The binder, an antibody Fv, covers a mostly helical surface of a helix-turn-helix domain-containing protein from Clostridium perfringens, where charged and hydrophobic side chains mingle.

Target: MRYESEEFKMEQDIVAELRRLRKINKIRMDELASYIGITKSAISQFESYKINLKEEHLQKYREYVTNNKNI

Starting design: VH: QVQLVQSGAEVKKPGASVKVSCKAFGYTSDFYYTHWVRQAPGQGLEWVGWILNAYGFTRYAQKFQGRVTMTRDTSISTAYMELSRLRSDDTAVYYCARLALFTREKLISWGQGTMVTVSS VL: DIQMTQSPSSVSASVGDRVTIACQASQYVNIFVNWYQQRPGKAPQLLIYKASTLASGVPSRFSGSGSGTDFTLTINSLQPEDFATYYCQQDIGAPLTFGGGTKLEIK

In silico complex, binder last:
């Protein structure tokens, strides 16, 4: 019941798009966590809508998943 | 600490279109959305829709669906609202309001408003 | 669409008074109600979000309560700058509808 406002739904849409980009570009959570400077657990919780990342970490997340692709 | 500056007042005839701009100055996040809210003279606030800056996603109130288009140009930190097939009851002050996402506090900034007058 | 019914439409009060403004949603909105203050000729300003959380910089004489469908804004010990129009708004779902407003006037 908590976090079901229109604002939260919009946040979920952004998270879903970021997660989709990470997966499509075959970027591992530990690789991304190392780049951002946070834990793999933090990435997992963020992708599951459990926590928010700080603005600077969120920008690094987007930058990395947008600009990198693994085989 | 974000300031929003909207484009100047407009006078339009019924059937025309109007495009209002909302430019942000100061520190800003990549993750925010812009609401558009209007207020007819002497009346209350009416929500028009929102646009998400990051990916351009939009949601419009049903009464404006088909007549409103919201866009943004991220390179100049500007959001736009275009309303077509204007009628006299579209006369109002149109406000933009920016809301930061992923923040602990609700942080909202408002533009000064743009008067759109539709006269026959 | 969710209708937000605000009462009273206007209220006349004196500095130092306590004023309560009500807002009722036509459907369940959880705690997702915001309150705005609008001074004449100015854009609205956020006072309260999530029914009861004060926005940054808002004086503690403002408080909000409610959940579900019934919400209130209370202003304790009115100050001269509080004479304005107040709007509730639900943000559980689009369209993000506002109440009709309550004009608070000096007696």

All structures and binding effects here are computed, not measured. Numbering runs sequentially along each chain, and the baseline is the best design so far.

## Variant 1

Q: Heavy-chain T28A replaces a CDR-H1 threonine that grazes target Glu55. Which binds more strongly, variant or baseline?

A: Neither; the predictions look equivalent. Alanine only brushes target Glu55 and Gln59, suggesting a peripheral position. The baseline stays.

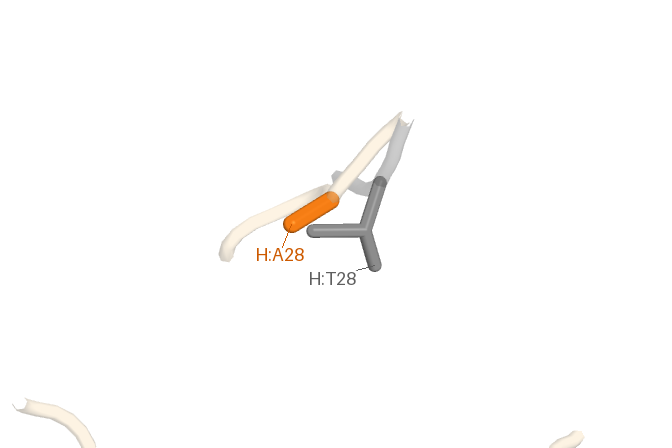
Heavy-chain T28A, old side chain gray and new orange; target residues, blue in other close-ups, are too distant to appear. In every panel, a dashed line is a polar contact in that particular model; the discussion ignores those that don't recur across predictions.

## Variant 2

Q: Heavy-chain Trp50 hydrogen-bonds to target Glu6 and touches Met10, while heavy-chain Leu101 lies against target Glu7 and Glu11. Does W50K/L101F make the binder less effective?

A: Yes, predicted binding weakens, and the pair is dropped. Lysine forms a salt bridge with target Glu6, and phenylalanine meets Met10. However, heavy-chain Arg59 loses its own bridge to Glu6, and heavy-chain Phe102 its backbone hydrogen bond to target Glu11. These losses may outweigh the gains.

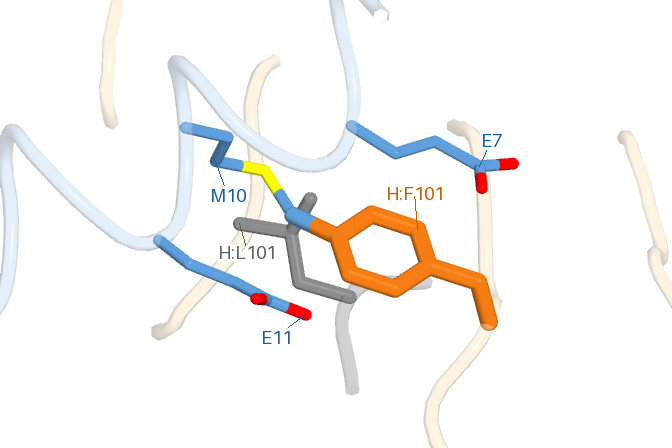
Heavy-chain L101F with target Glu7, Met10 and Glu11, the old binder overlaid on the new pose.

## Variant 3

Q: Light-chain Asn30 has no steady contact, and light-chain Ala94 hydrogen-bonds through its backbone to target Glu6. Would binding be better or worse after N30I/A94R?

A: Far worse, as modelled, so neither is kept. Isoleucine reaches target Tyr3, and arginine rests against target Glu6, which loses its bonds to heavy-chain Trp50 and Arg59. The bulky arginine may disturb that network, though its effect is not isolated.

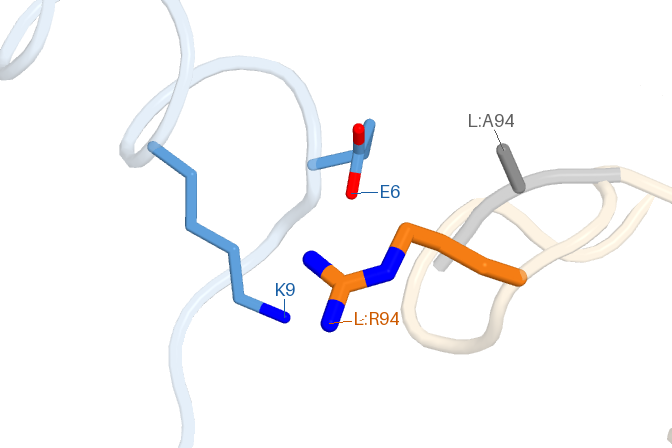
Light-chain A94R with target Glu6 and Lys9.

## Variant 4

Q: In CDR-H2, the backbone of heavy-chain Ala54 hydrogen-bonds to target Arg62, and heavy-chain Tyr55 touches target Glu17. Is A54V/Y55F bad news for binding?

A: No, the prediction is good news, and this becomes the baseline. Valine contacts target Ile14 and Arg62, while phenylalanine covers Ile14, Glu17 and Leu18. Together, the more hydrophobic side chains probably bury this nonpolar patch better.

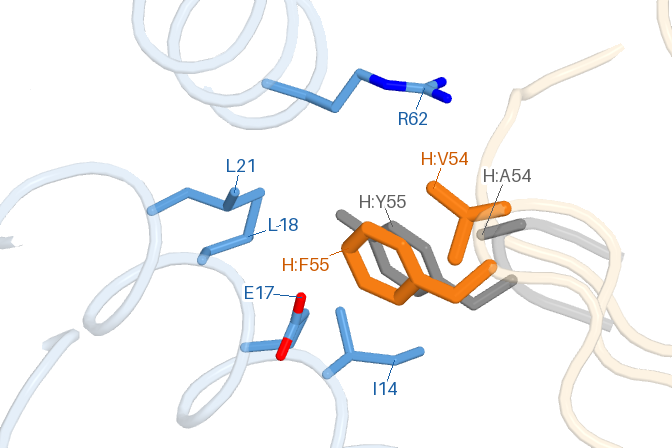
Heavy-chain A54V/Y55F with target Ile14, Glu17, Leu18, Leu21 and Arg62.

## Variant 5

Q: Heavy-chain Phe102, in CDR-H3, nestles among target Glu11, Ile14, Val15, Asn52 and Leu58. Light-chain Ile92 touches target Tyr3, and its backbone bonds to Lys9. True or false: heavy-chain F102R with light-chain I92N binds about as well as the baseline?

A: False; it is predicted to bind worse and is set aside. Arginine hydrogen-bonds to the backbone of target Leu53 but retains packing only with Leu58, and asparagine makes glancing contacts. Replacing a well-packed ring with a charge is the likeliest cost, although either mutation could contribute.

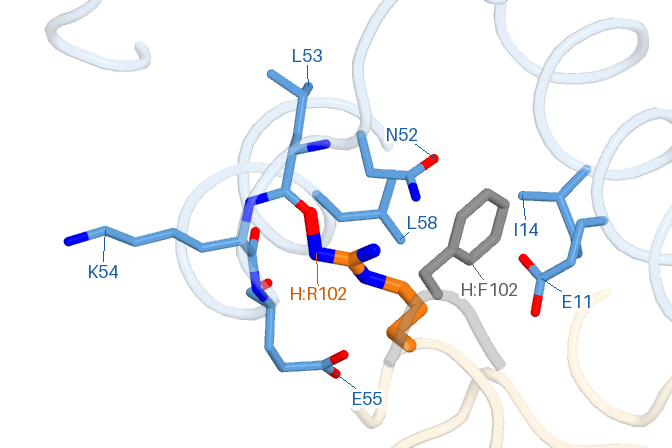
Heavy-chain F102R with target Glu11, Ile14, Asn52, Leu53 and Leu58.

## Variant 6

Q: Light-chain I92K/G93S replaces that same isoleucine and a glycine skimming target Glu6 and Lys9. How does it rank against the baseline?

A: They are computed to be about level, so the baseline stands. Lysine makes backbone hydrogen bonds with target Glu6 and Lys9 but brings like charge near the latter; serine remains marginal. Reliance on backbone bonds may explain the tolerance.

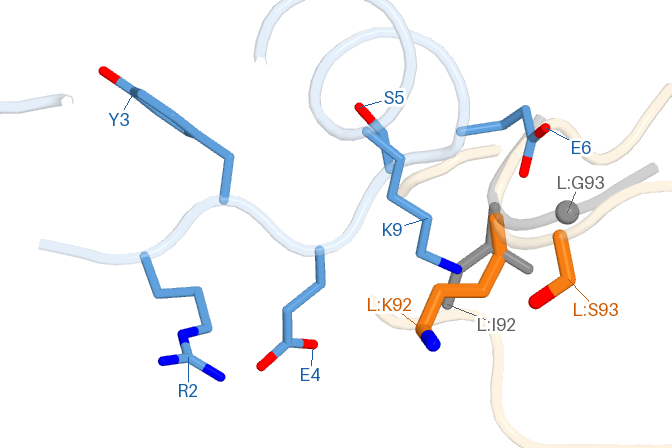
Light-chain I92K/G93S with target Tyr3, Glu6 and Lys9.

## Variant 7

Q: Heavy-chain Asp30 forms a salt bridge with target Arg62, and light-chain Tyr28 leans on target Tyr3. Does heavy-chain D30L with light-chain Y28F weaken binding?

A: No, expected binding is similar, and neither is adopted. Phenylalanine preserves the Tyr3 contact, while leucine gives up the salt bridge, which seems dispensable.

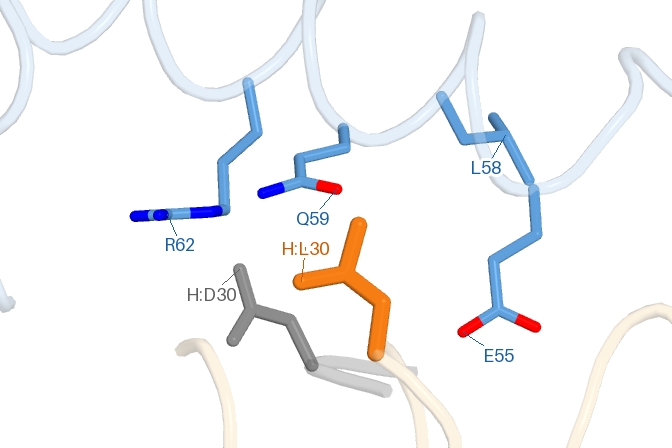
Heavy-chain D30L with target Glu55, Leu58, Gln59 and Arg62.

## Variant 8

Q: Light-chain Phe32 lies over target Glu4 and Ser5. Would F32T bind better or worse?

A: Neither, by prediction, leaving the baseline unchanged. Threonine touches target Tyr3 and Ser5, so this target loop apparently needs no aromatic partner here.

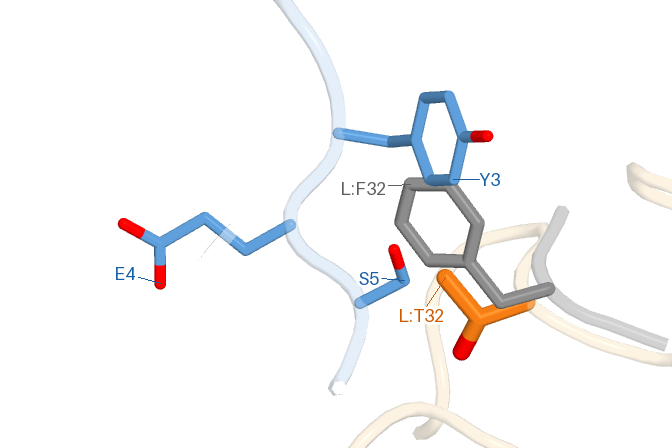
Light-chain F32T with target Tyr3, Glu4 and Ser5.

## Variant 9

Q: Heavy-chain Leu52 contacts target Met10 and Ile14. Is L52M bad news?

A: No, modelled binding improves, and the mutation is carried forward. Methionine contacts target Asp13 and Ile14, while heavy-chain Tyr33 gains Ile14 and a hydrogen bond to the Met10 backbone. The flexible, unbranched side chain may let its neighbours settle differently, although some other contacts disappear.

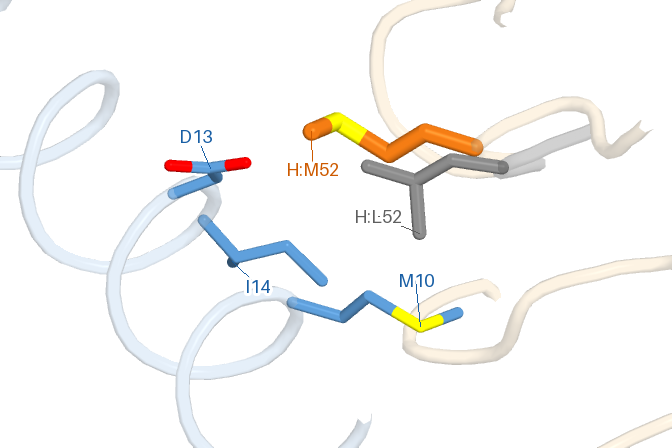
Heavy-chain L52M with target Met10, Asp13 and Ile14.

## Variant 10

Q: Heavy-chain M52F replaces that methionine beside target Asp13 and Ile14. Light-chain D91E lengthens an aspartate that shares a backbone hydrogen bond with target Glu6 and sits near negative Glu7. True or false: together they leave binding about equal?

A: False; computed binding is worse, and both are discarded. Phenylalanine touches only target Ile14, which heavy-chain Val54 no longer reaches. Glutamate keeps both the bond and the like-charge approach. The rigid ring may crowd CDR-H2, but the two effects cannot be separated.

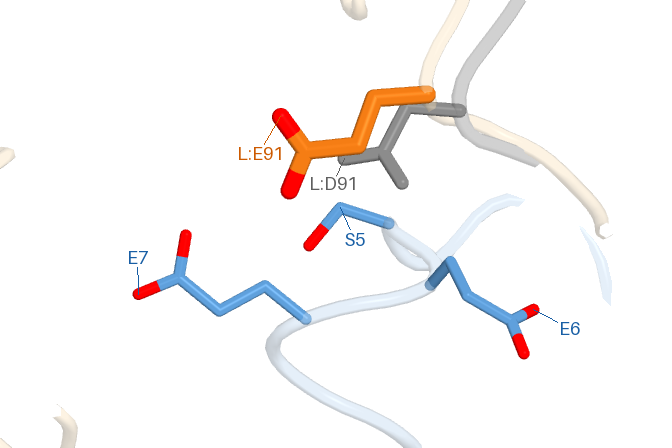
Light-chain D91E with target Ser5, Glu6 and Glu7.

## Variant 11

Q: Heavy-chain Tyr33 engages target Met10 and Ile14, and heavy-chain Val54 touches target Ile14 and Arg62. Which binds more strongly, Y33V/V54A or the baseline?

A: They are predicted to be comparable, so the baseline remains. The new valine keeps only packing against target Met10, and alanine's backbone bonds to Arg62. Gains elsewhere, including the hydrogen bond from heavy-chain Trp50 to target Glu6, may offset the losses.

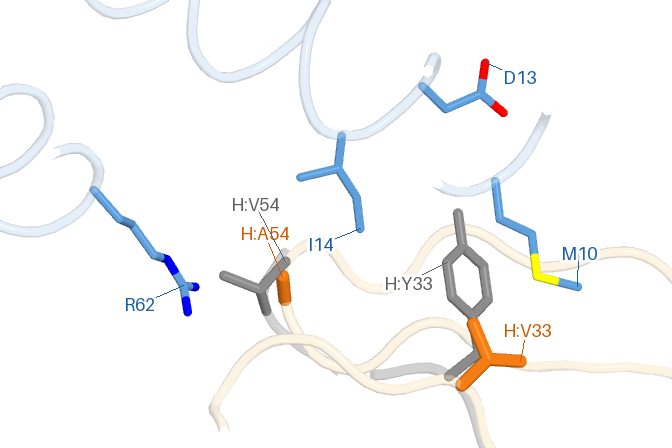
Heavy-chain Y33V/V54A with target Met10, Asp13, Ile14 and Arg62.

## Variant 12

Q: Heavy-chain Y33V/M52T shrinks two residues that together cover target Met10, Asp13 and Ile14. Does it make the binder less effective?

A: No, it is predicted to be more effective and becomes the baseline. Valine meets target Met10, threonine meets Ile14, and heavy-chain Trp50 both packs against and hydrogen-bonds to target Glu6. The compact pair may allow a closer fit; neither earns the credit alone.

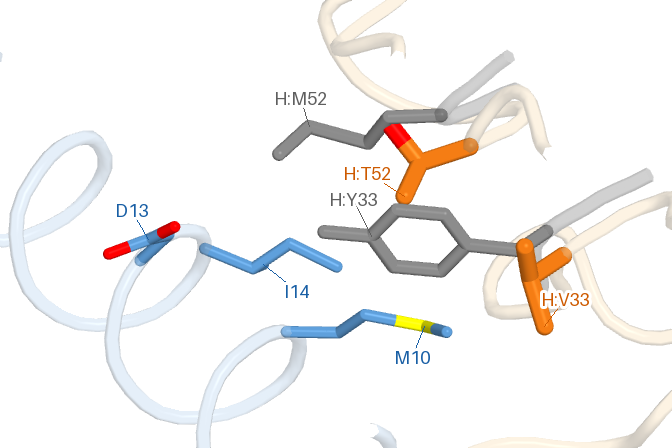
Heavy-chain Y33V/M52T with target Met10, Asp13 and Ile14.

## Variant 13

Q: Heavy-chain Phe57 spans target Asp13, Ile14 and Glu17. Would binding be better or worse after F57R?

A: It is expected to be similar, so phenylalanine stays. Arginine forms salt bridges with target Asp13 and Glu17, plausibly compensating for lost hydrophobic contact.

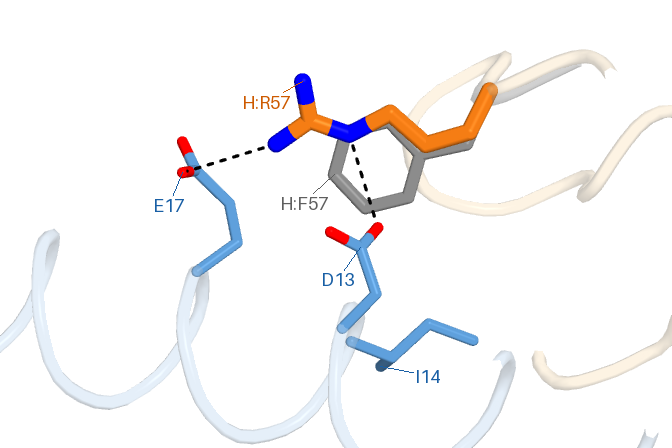
Heavy-chain F57R with target Asp13, Ile14 and Glu17.

## Variant 14

Q: Heavy-chain Ser29 rests on target Glu55, and light-chain Ala94 now just grazes target Glu6. Is heavy-chain S29P with light-chain A94P bad news?

A: The prediction is neither good nor bad, and the baseline holds. Contact with Glu55 loosens, while the light-chain proline settles against Glu6, perhaps an even trade.

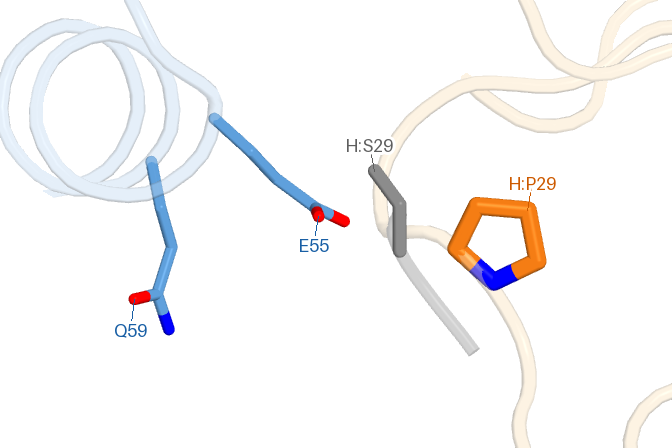
Heavy-chain S29P with target Glu55 and Gln59.

## Variant 15

Q: Light-chain F32W enlarges the ring over target Glu4 and Ser5. True or false: variant and baseline bind about equally?

A: True, as modelled, and it is not adopted. Tryptophan keeps both contacts and hydrogen-bonds to the backbone of target Tyr3. As with threonine, size seems to matter little here.

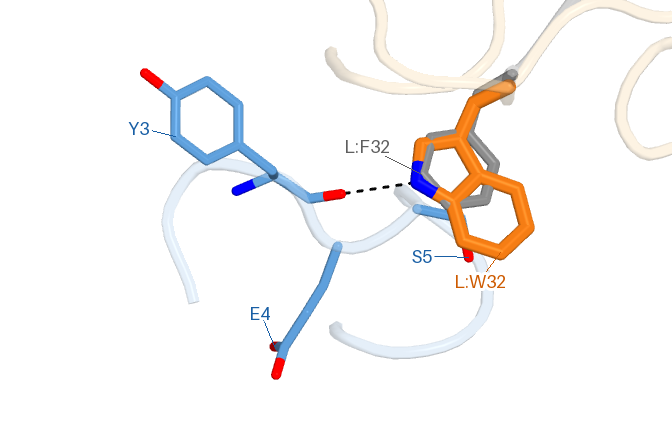
Light-chain F32W with target Tyr3, Glu4 and Ser5.

## Variant 16

Q: Heavy-chain Arg59 forms a salt bridge with target Glu6. How does R59N rank against the baseline?

A: Computed binding is about the same, so arginine remains. Asparagine hydrogen-bonds to Glu6, suggesting that a neutral donor suffices.

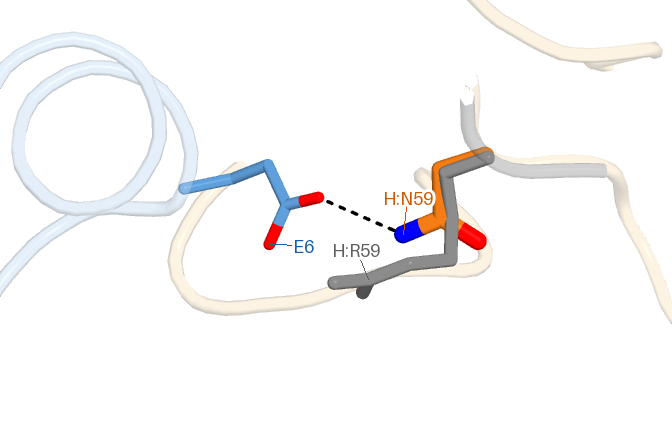
Heavy-chain R59N with target Glu6.

## What the target wants

The best design carries heavy-chain Y33V/L52T/A54V/Y55F relative to the start and is predicted to bind far better, with a confidently modelled interface.

Final design: VH: QVQLVQSGAEVKKPGASVKVSCKAFGYTSDFYVTHWVRQAPGQGLEWVGWITNVFGFTRYAQKFQGRVTMTRDTSISTAYMELSRLRSDDTAVYYCARLALFTREKLISWGQGTMVTVSS VL: DIQMTQSPSSVSASVGDRVTIACQASQYVNIFVNWYQQRPGKAPQLLIYKASTLASGVPSRFSGSGSGTDFTLTINSLQPEDFATYYCQQDIGAPLTFGGGTKLEIK

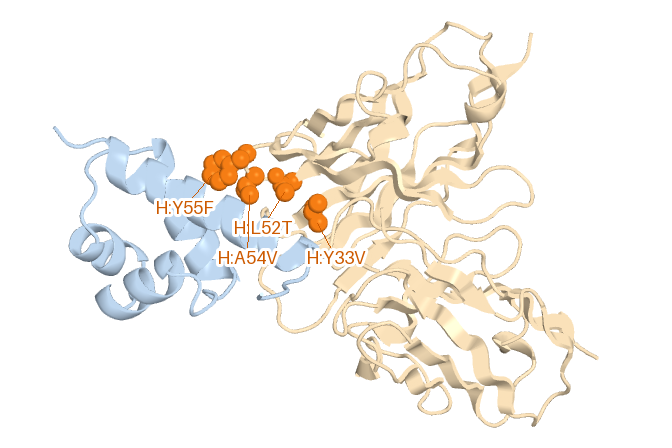
The final complex, target pale blue and binder pale orange, with side chains differing from the start as orange spheres.

The predictions favor hydrophobic coverage around target Ile14, Val15, Leu18 and Leu58, supplied by heavy-chain Phe31, Phe55 and Phe102. They prefer heavy-chain Val54 paired with Phe55, and compact Val33 paired with Thr52. Target Glu6 takes polar bonds from heavy-chain Trp50 and Arg59 and the backbone of light-chain Asp91, while heavy-chain Lys106, never varied, pairs with target Glu7.

Heavy-chain positions 28 to 30, 57 and 59 and light-chain position 32 tolerate the replacements tried. Judging from paired mutations, the predictions discourage a charge at heavy-chain 102, a bulky ring at heavy-chain 52, and changes that disrupt several bonds to target Glu6 at once. An added salt bridge or hydrogen bond does not by itself ensure stronger predicted binding.